How can a binder grip a surface where oily side chains lie among arginines and lysines? Covering the nonpolar groups is favorable, but any charge or backbone amide that loses its water needs a new partner. That is the problem a nanobody faces on the RQC P-site tRNA stabilizing factor from unclassified Nitrospirota. All structures and outcomes here come from computation, not experiment.

Target sequence, possibly a single domain: MRLDLFLKTARLVKRRVVAQSLCEAGRVLVNGREARSSREIRTGDRIAVHYAARTVDIEVLIVPERPGRMNSPDLYRVLSETRVSGGEEPWKRSPS

Starting nanobody: QVQLQESGGGLVQAGGSLRLSCAASGSTSDLNVMGWYRQAPGKEREFVAGINWDGDTNYADSVKGRFTISRDNDTVYLQMNSLKPEDTAVYYCAAAIFGFVDSAASMDYWGQGTQVTVSS

Here is the predicted structure of the unmutated complex.
Amino acid sequence: MRLDLFLKTARLVKRRVVAQSLCEAGRVLVNGREARSSREIRTGDRIAVHYAARTVDIEVLIVPERPGRMNSPDLYRVLSETRVSGGEEPWKRSPS
Amino acid sequence: QVQLQESGGGLVQAGGSLRLSCAASGSTSDLNVMGWYRQAPGKEREFVAGINWDGDTNYADSVKGRFTISRDNDTVYLQMNSLKPEDTAVYYCAAAIFGFVDSAASMDYWGQGTQVTVSS
Repeated sequence: MRLDLFLKTARLVKRRVVAQSLCEAGRVLVNGREARSSREIRTGDRIAVHYAARTVDIEVLIVPERPGRMNSPDLYRVLSETRVSGGEEPWKRSPS
Repeated sequence: QVQLQESGGGLVQAGGSLRLSCAASGSTSDLNVMGWYRQAPGKEREFVAGINWDGDTNYADSVKGRFTISRDNDTVYLQMNSLKPEDTAVYYCAAAIFGFVDSAASMDYWGQGTQVTVSS
């Protein structure tokens, strides 16, 4: 399964083109290397996504043979999630 | 660039109901996850409920069976029934383009918050 389709199938993005744009911007790593949206994903692959103020790192557990409505949390395991510290507390943003 | 606007907060007696609304505006076509968080005085912000573009939902254990999240395009609702004084908090709408419905963790966009007060 292509990387872009996997990210959509896992429901980490709404549309496949969002995954493609992330890959083109160099924001998606597979096993520590920048990956094209066409990269074939296999069980055990480690995917890192650098999005906005976040980095999310997952391990692929299941690669379905066809895209479908599967239990999305069963397809991967979250290894880590890193956030920009000052941005997570809305009351500190002085939105007045 | 996404802006979130909450409405529907207020004062209600225990056992009552409220319906919160959150309208997203701006570049909303790629929004995946929307949800609700709350923060009571002296407590950390906590996840309440989330919904993705495909209609999958997740709820905090403390609100299961009482709260219902729903979505109509770029507007998300939280129907809060059987309210308790412990539900008193500022409720924040949140949204993300990349994210998890089953995670409390990472939202990209936040509303200003709406106060919900449940009296005994």

Numbering runs sequentially along each chain, with no antibody scheme. Each round changes the current lead, the best design so far, and is judged against it.

## Round 1: Asp30 and Phe98

Q: What happens on changing Asp30 to Leu in CDR1 and Phe98 to Tyr in CDR3?

A: The design ranks far lower, with no reliable binding pose. In the current lead, Asp30 pairs with target Arg15, and Phe98 nestles among target Leu12, Val49, Tyr51 and Val56. Leucine cannot form that salt bridge, and tyrosine may bury an unpartnered hydroxyl. Either could be responsible.

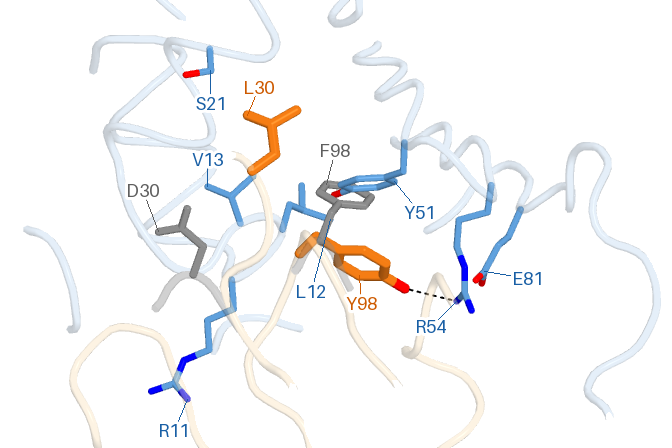
Asp30 to Leu and Phe98 to Tyr near target Leu12 and Tyr51, with old side chains gray, new ones orange and target residues blue. Only one of the repeated predictions is pictured each time, with dashes for its possible hydrogen bonds; the text goes by what most predictions agree on, which may be fewer bonds.

## Round 2: Asp54 and Ala105

Q: How about Asp54 to Ile in CDR2 with Ala105 to Lys in CDR3?

A: The rank hardly moves, and neither change is kept. Ile54 still rests against target Arg11 but gives up the salt bridges to it and to target Arg69. Lys105 preserves alanine's contacts with target Glu81 and Arg83. Binder Trp53 newly touches target Val13, which may offset the losses.

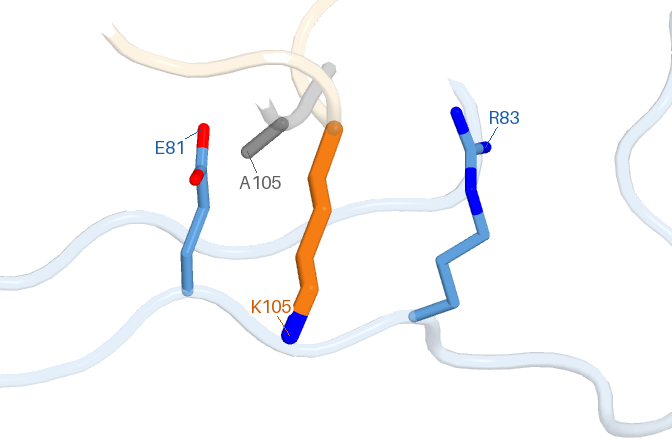
Ala105 to Lys beside target Glu81 and Arg83.

## Round 3: Gly99 and Phe100

Q: What follows from Gly99 to Ser and Phe100 to Trp in CDR3?

A: The predicted effect is strongly negative, leaving no convincing complex. Gly99 normally hydrogen-bonds backbone to backbone with target Leu12, while Phe100 fits against target Leu12, Val56, Tyr76 and Val78. Both replacements are larger, so either may crowd this stretch.

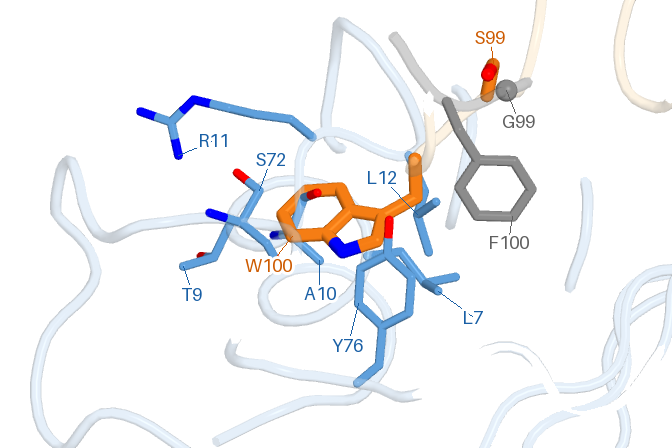
Gly99 to Ser and Phe100 to Trp, overlaid on the earlier pose near target Leu12 and Tyr76.

## Round 4: Ser106

Q: What does Ser106 to Asp do in CDR3?

A: It ranks far lower, and its placement becomes uncertain. The serine hydrogen-bonds to target Glu81. Aspartate replaces a hydroxyl donor with a negative charge, which probably repels that glutamate.

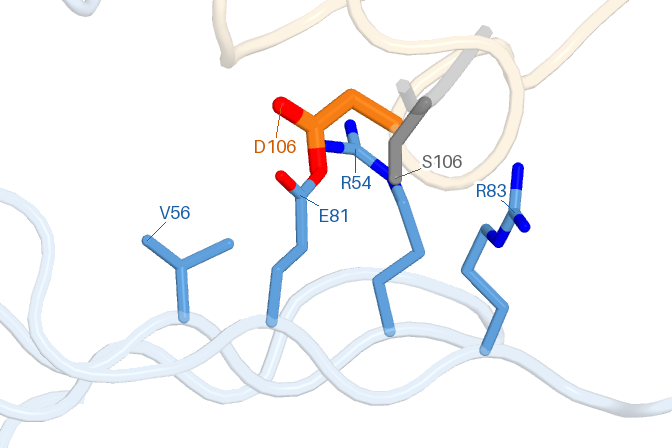
Ser106 to Asp, overlaid on the earlier pose near target Arg54 and Glu81.

## Round 5: Asn32 and Gly99

Q: How do Asn32 to Ile in CDR1 and Gly99 to Met in CDR3 fare?

A: Together they rank much lower, without a dependable pose. Asn32 hydrogen-bonds to the backbone of target Arg11 and Leu12, which an isoleucine side chain cannot do. Methionine adds bulk where Gly99 approaches the same leucine. Either could disturb the hold on this target loop.

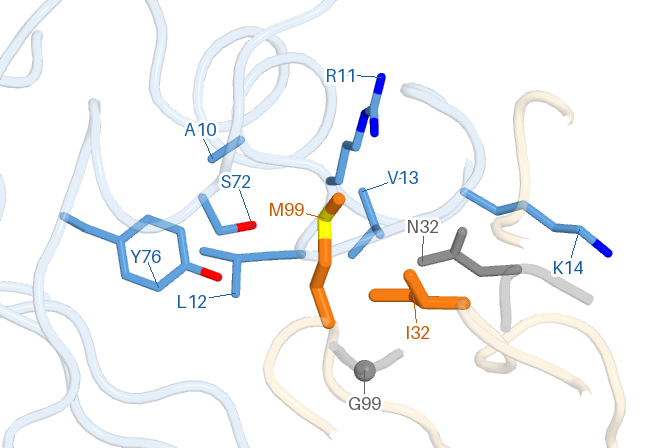
Asn32 to Ile and Gly99 to Met around target Arg11, Leu12 and Val13.

## Round 6: Asn58

Q: What comes of Asn58 to Ser in CDR2?

A: The predicted effect is positive, and this becomes the current lead. Neither residue steadily touches the target. Elsewhere, binder Asp56 gains a hydrogen bond to target Ser72, and binder Phe100 reaches target Glu81. The smaller side chain may let the loops settle differently, but any such effect is indirect.

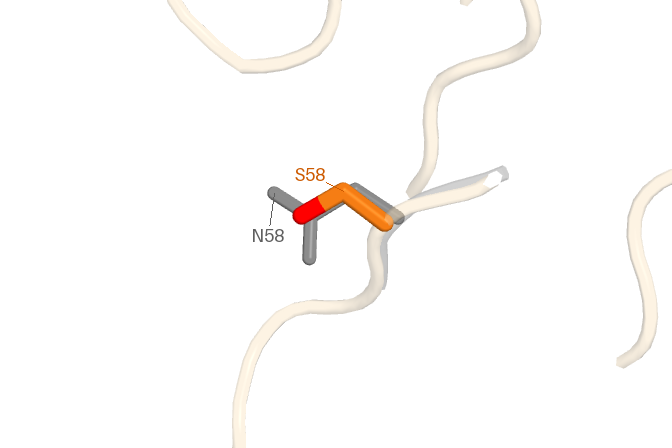
Asn58 to Ser, with no target residue near enough to draw.

## Round 7: Phe98 and Ser106

Q: What if CDR3 takes Phe98 to Glu and Ser106 to Val?

A: The variant ranks far lower and finds no clear binding position. Glutamate would put a charge into the nonpolar patch that Phe98 covers, around target Leu12, Val49 and Val56. Valine lacks the hydroxyl that Ser106 offers target Glu81. Both are plausible costs.

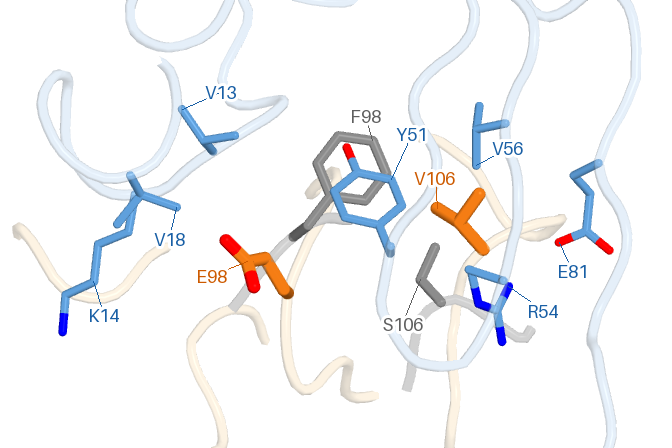
Phe98 to Glu and Ser106 to Val near target Tyr51, Val56 and Glu81.

## Round 8: Ser103 and Asp108

Q: Where do Ser103 to Arg and Asp108 to Ile, both in CDR3, leave the design?

A: It ranks much lower, with no trustworthy pose. In the current lead, Ser103 hydrogen-bonds to target Glu81 and Asp108 pairs with target Arg54. Isoleucine cannot balance that charge, and the new arginine may be too long for serine's place. Their effects cannot be separated.

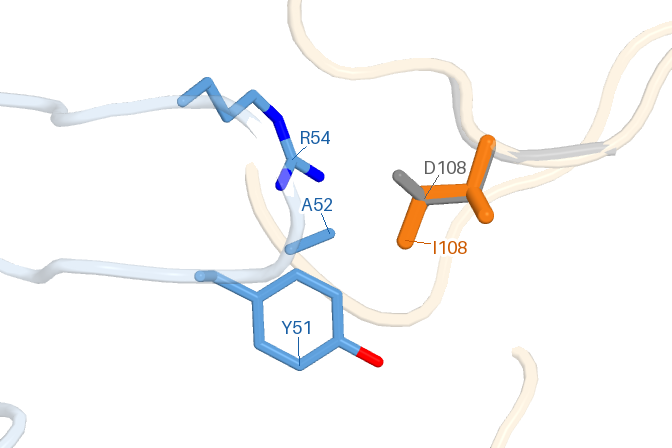
Asp108 to Ile, overlaid on the earlier pose beside target Tyr51 and Arg54.

## Round 9: Val33 and Met107

Q: What about Val33 to Ile in CDR1 with Met107 to Tyr in CDR3?

A: The pair ranks higher, and both join the current lead. Neither position makes lasting target contact, before or after. Binder Asp54 regains a salt bridge with target Arg69, while binder Asp56 loses its bond to target Ser72. The larger side chains might brace the loops, though the contacts do not establish a cause.

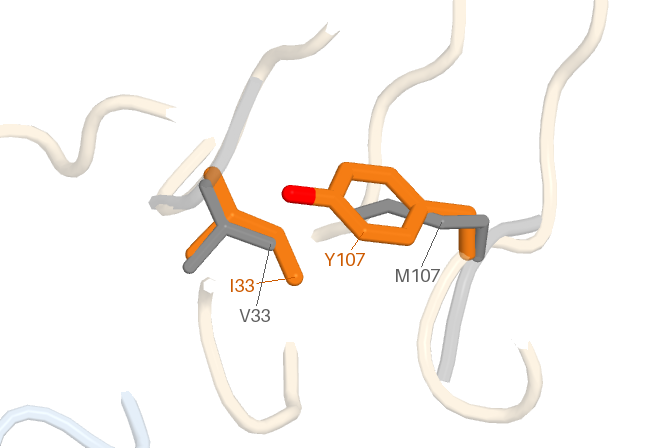
Val33 to Ile and Met107 to Tyr, with no target residue in drawing range.

## Round 10: Asp56 and Asp102

Q: What results from Asp56 to Ser in CDR2 and Asp102 to Asn in CDR3?

A: The predicted effect is roughly neutral, so the current lead stays. Ser56 lies against target Arg11, which aspartate only grazes here, and position 102 remains without a steady partner. Binder Asn52 and Trp53 gain packing with target Arg11 and Lys8, perhaps balancing the lost bridge from binder Asp54 to target Arg69.

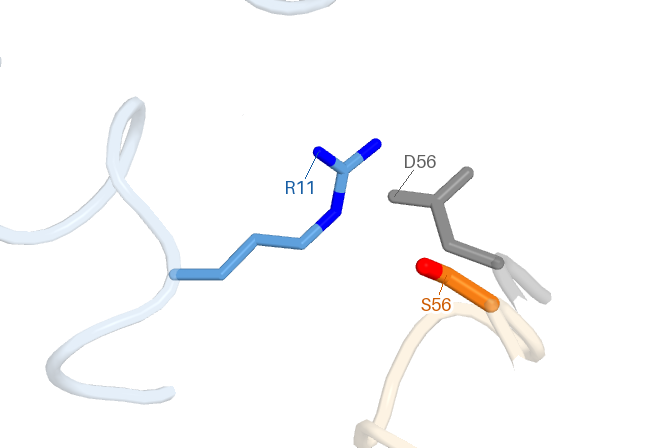
Asp56 to Ser beside target Arg11.

## Round 11: Asn52 and Ala96

Q: How does the design respond to Asn52 to Trp in CDR2 and Ala96 to Gln in CDR3?

A: It ranks higher, and both changes carry forward. Asn52 only brushes target Arg11, whereas Trp52 lies against it and hydrogen-bonds to its backbone. An indole suits this spot, offering a broad face and an NH donor. Position 96 trades a glancing contact with target Arg54 for one with target Leu12. Tryptophan seems the likelier contributor, but it is not tested alone.

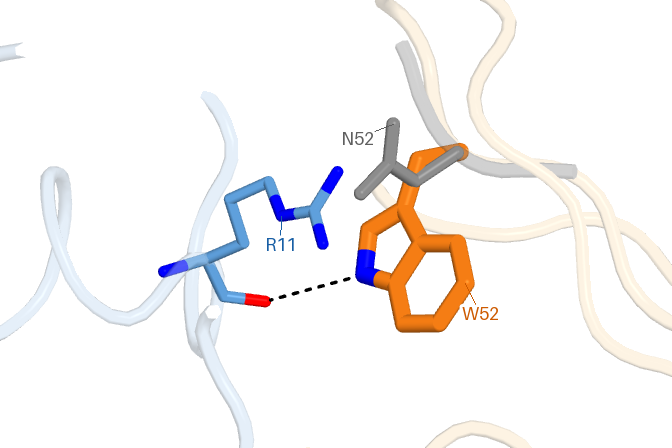
Asn52 to Trp beside target Arg11.

## Round 12: Gly99

Q: What is the effect of Gly99 to Tyr alone in CDR3?

A: The predicted effect is sharply negative, and no credible pose emerges. Having no side chain probably lets glycine come close enough to bond with the backbone of target Leu12. That reading also fits the serine and methionine variants, although each carries a second change.

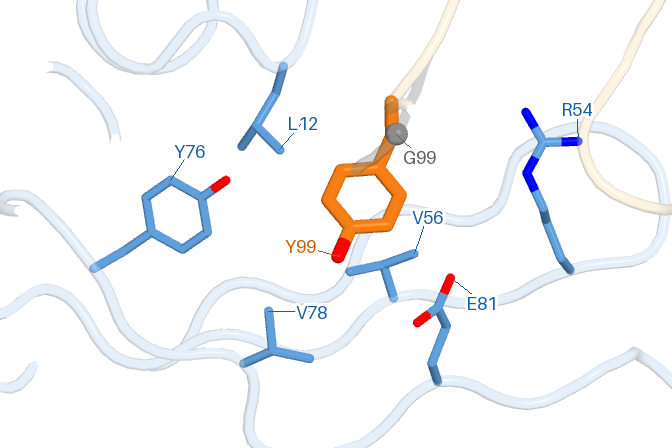
Gly99 to Tyr among target Leu12, Val56, Tyr76 and Val78.

## Round 13: Asp56

Q: What does Asp56 to Glu bring to CDR2?

A: The rank is essentially unchanged, and aspartate stays. In the current lead, Asp56 forms salt bridges with target Arg11 and Arg69. The longer glutamate still leans on the former but makes neither bridge, suggesting that these charge pairs add little.

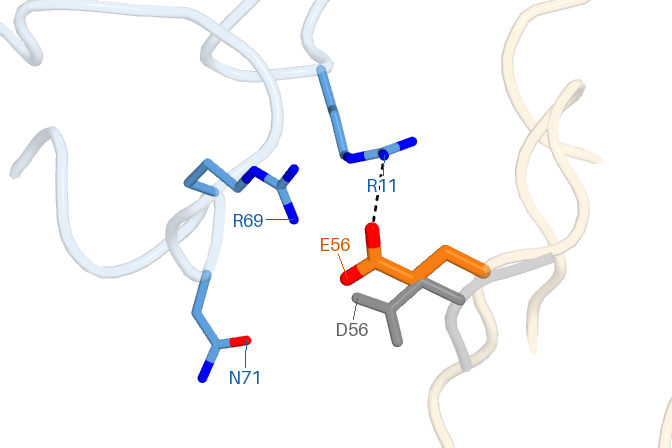
Asp56 to Glu near target Arg11 and Arg69.

## Round 14: Ala104

Q: And Ala104 to Glu in CDR3?

A: It ranks about level and is not adopted. Alanine touches target Trp91, whereas glutamate has no stable contact, perhaps preferring water. Binder Trp110 also parts from that tryptophan, so this packing appears dispensable.

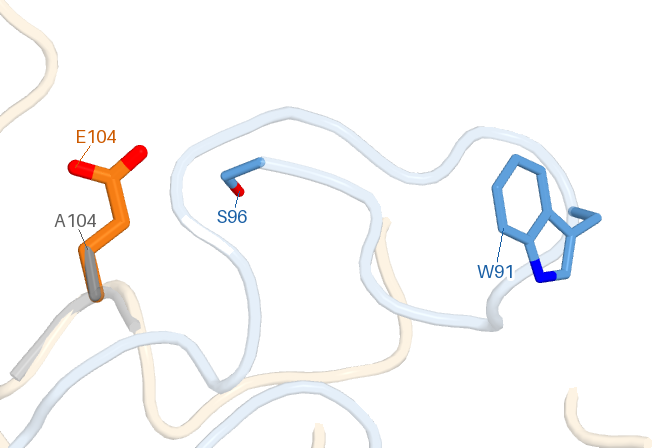
Ala104 to Glu near target Trp91 and Ser96.

## Round 15: Asp56 and Gln96

Q: What happens when Asp56 to Ser in CDR2 accompanies Gln96 to Val in CDR3?

A: The combination ranks far lower, with its pose unresolved. Serine cannot keep the salt bridges to target Arg11 and Arg69, but rounds 10 and 13 suggest that position 56 is tolerant. Gln96 only skims target Leu12, so branched valine might instead distort CDR3. The contacts leave this open.

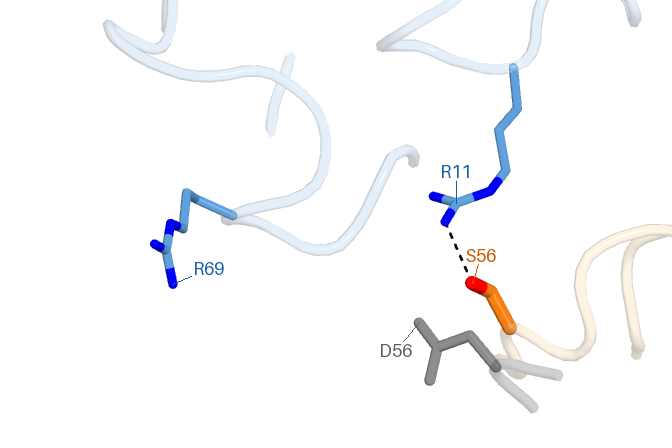
Asp56 to Ser near target Arg11 and Arg69.

## Round 16: Gln96 and Asp108

Q: How do Gln96 to Lys and Asp108 to Trp play out in CDR3?

A: The predicted effect is large and negative, with no well-defined complex. Tryptophan removes the acid that pairs with target Arg54, as isoleucine does in round 8. Lysine, replacing a glutamine that lightly touches target Leu12, adds positive charge near a basic surface. Either may contribute.

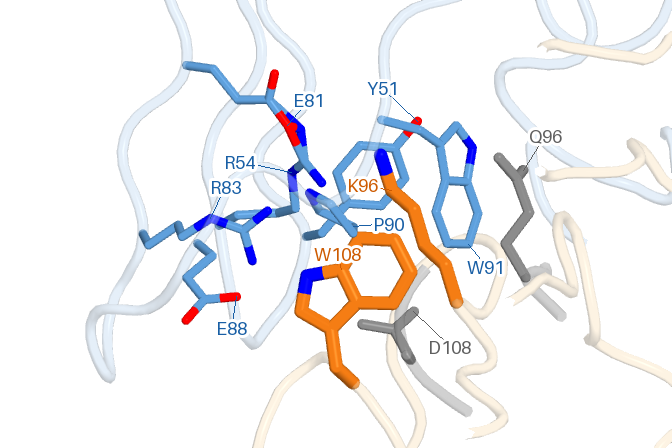
Gln96 to Lys and Asp108 to Trp near target Tyr51, Arg54 and Trp91.

## What the target wants

The best design comes from round 11 and ranks far higher than the start. It carries Val33 to Ile, Asn52 to Trp, Asn58 to Ser, Ala96 to Gln and Met107 to Tyr.

Final nanobody: QVQLQESGGGLVQAGGSLRLSCAASGSTSDLNIMGWYRQAPGKEREFVAGIWWDGDTSYADSVKGRFTISRDNDTVYLQMNSLKPEDTAVYYCAAQIFGFVDSAASYDYWGQGTQVTVSS

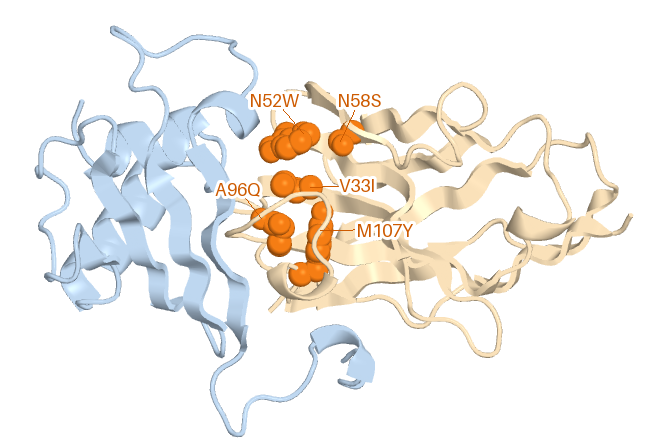
The final complex, with the target pale blue, the binder pale orange and changed side chains as orange spheres.

The predictions favor a CDR3 with nonpolar rings at Phe98 and Phe100, covering the patch around target Leu12 and Val56, and with Gly99 between them. Polar partners surround this core: binder Ser103 and Ser106 for target Glu81, binder Asp108 for target Arg54, binder Asp30 for target Arg15, and binder Asn32 and Trp52 for the target backbone around Arg11. Binder positions 54, 56 and 104 appear more forgiving, and gains can come from outside the contact surface.

The clearest things to avoid are bulk at binder position 99 and negative charge at 106. Paired changes also caution, less directly, against polarity at 98, a larger ring at 100 and removing the acid at 108.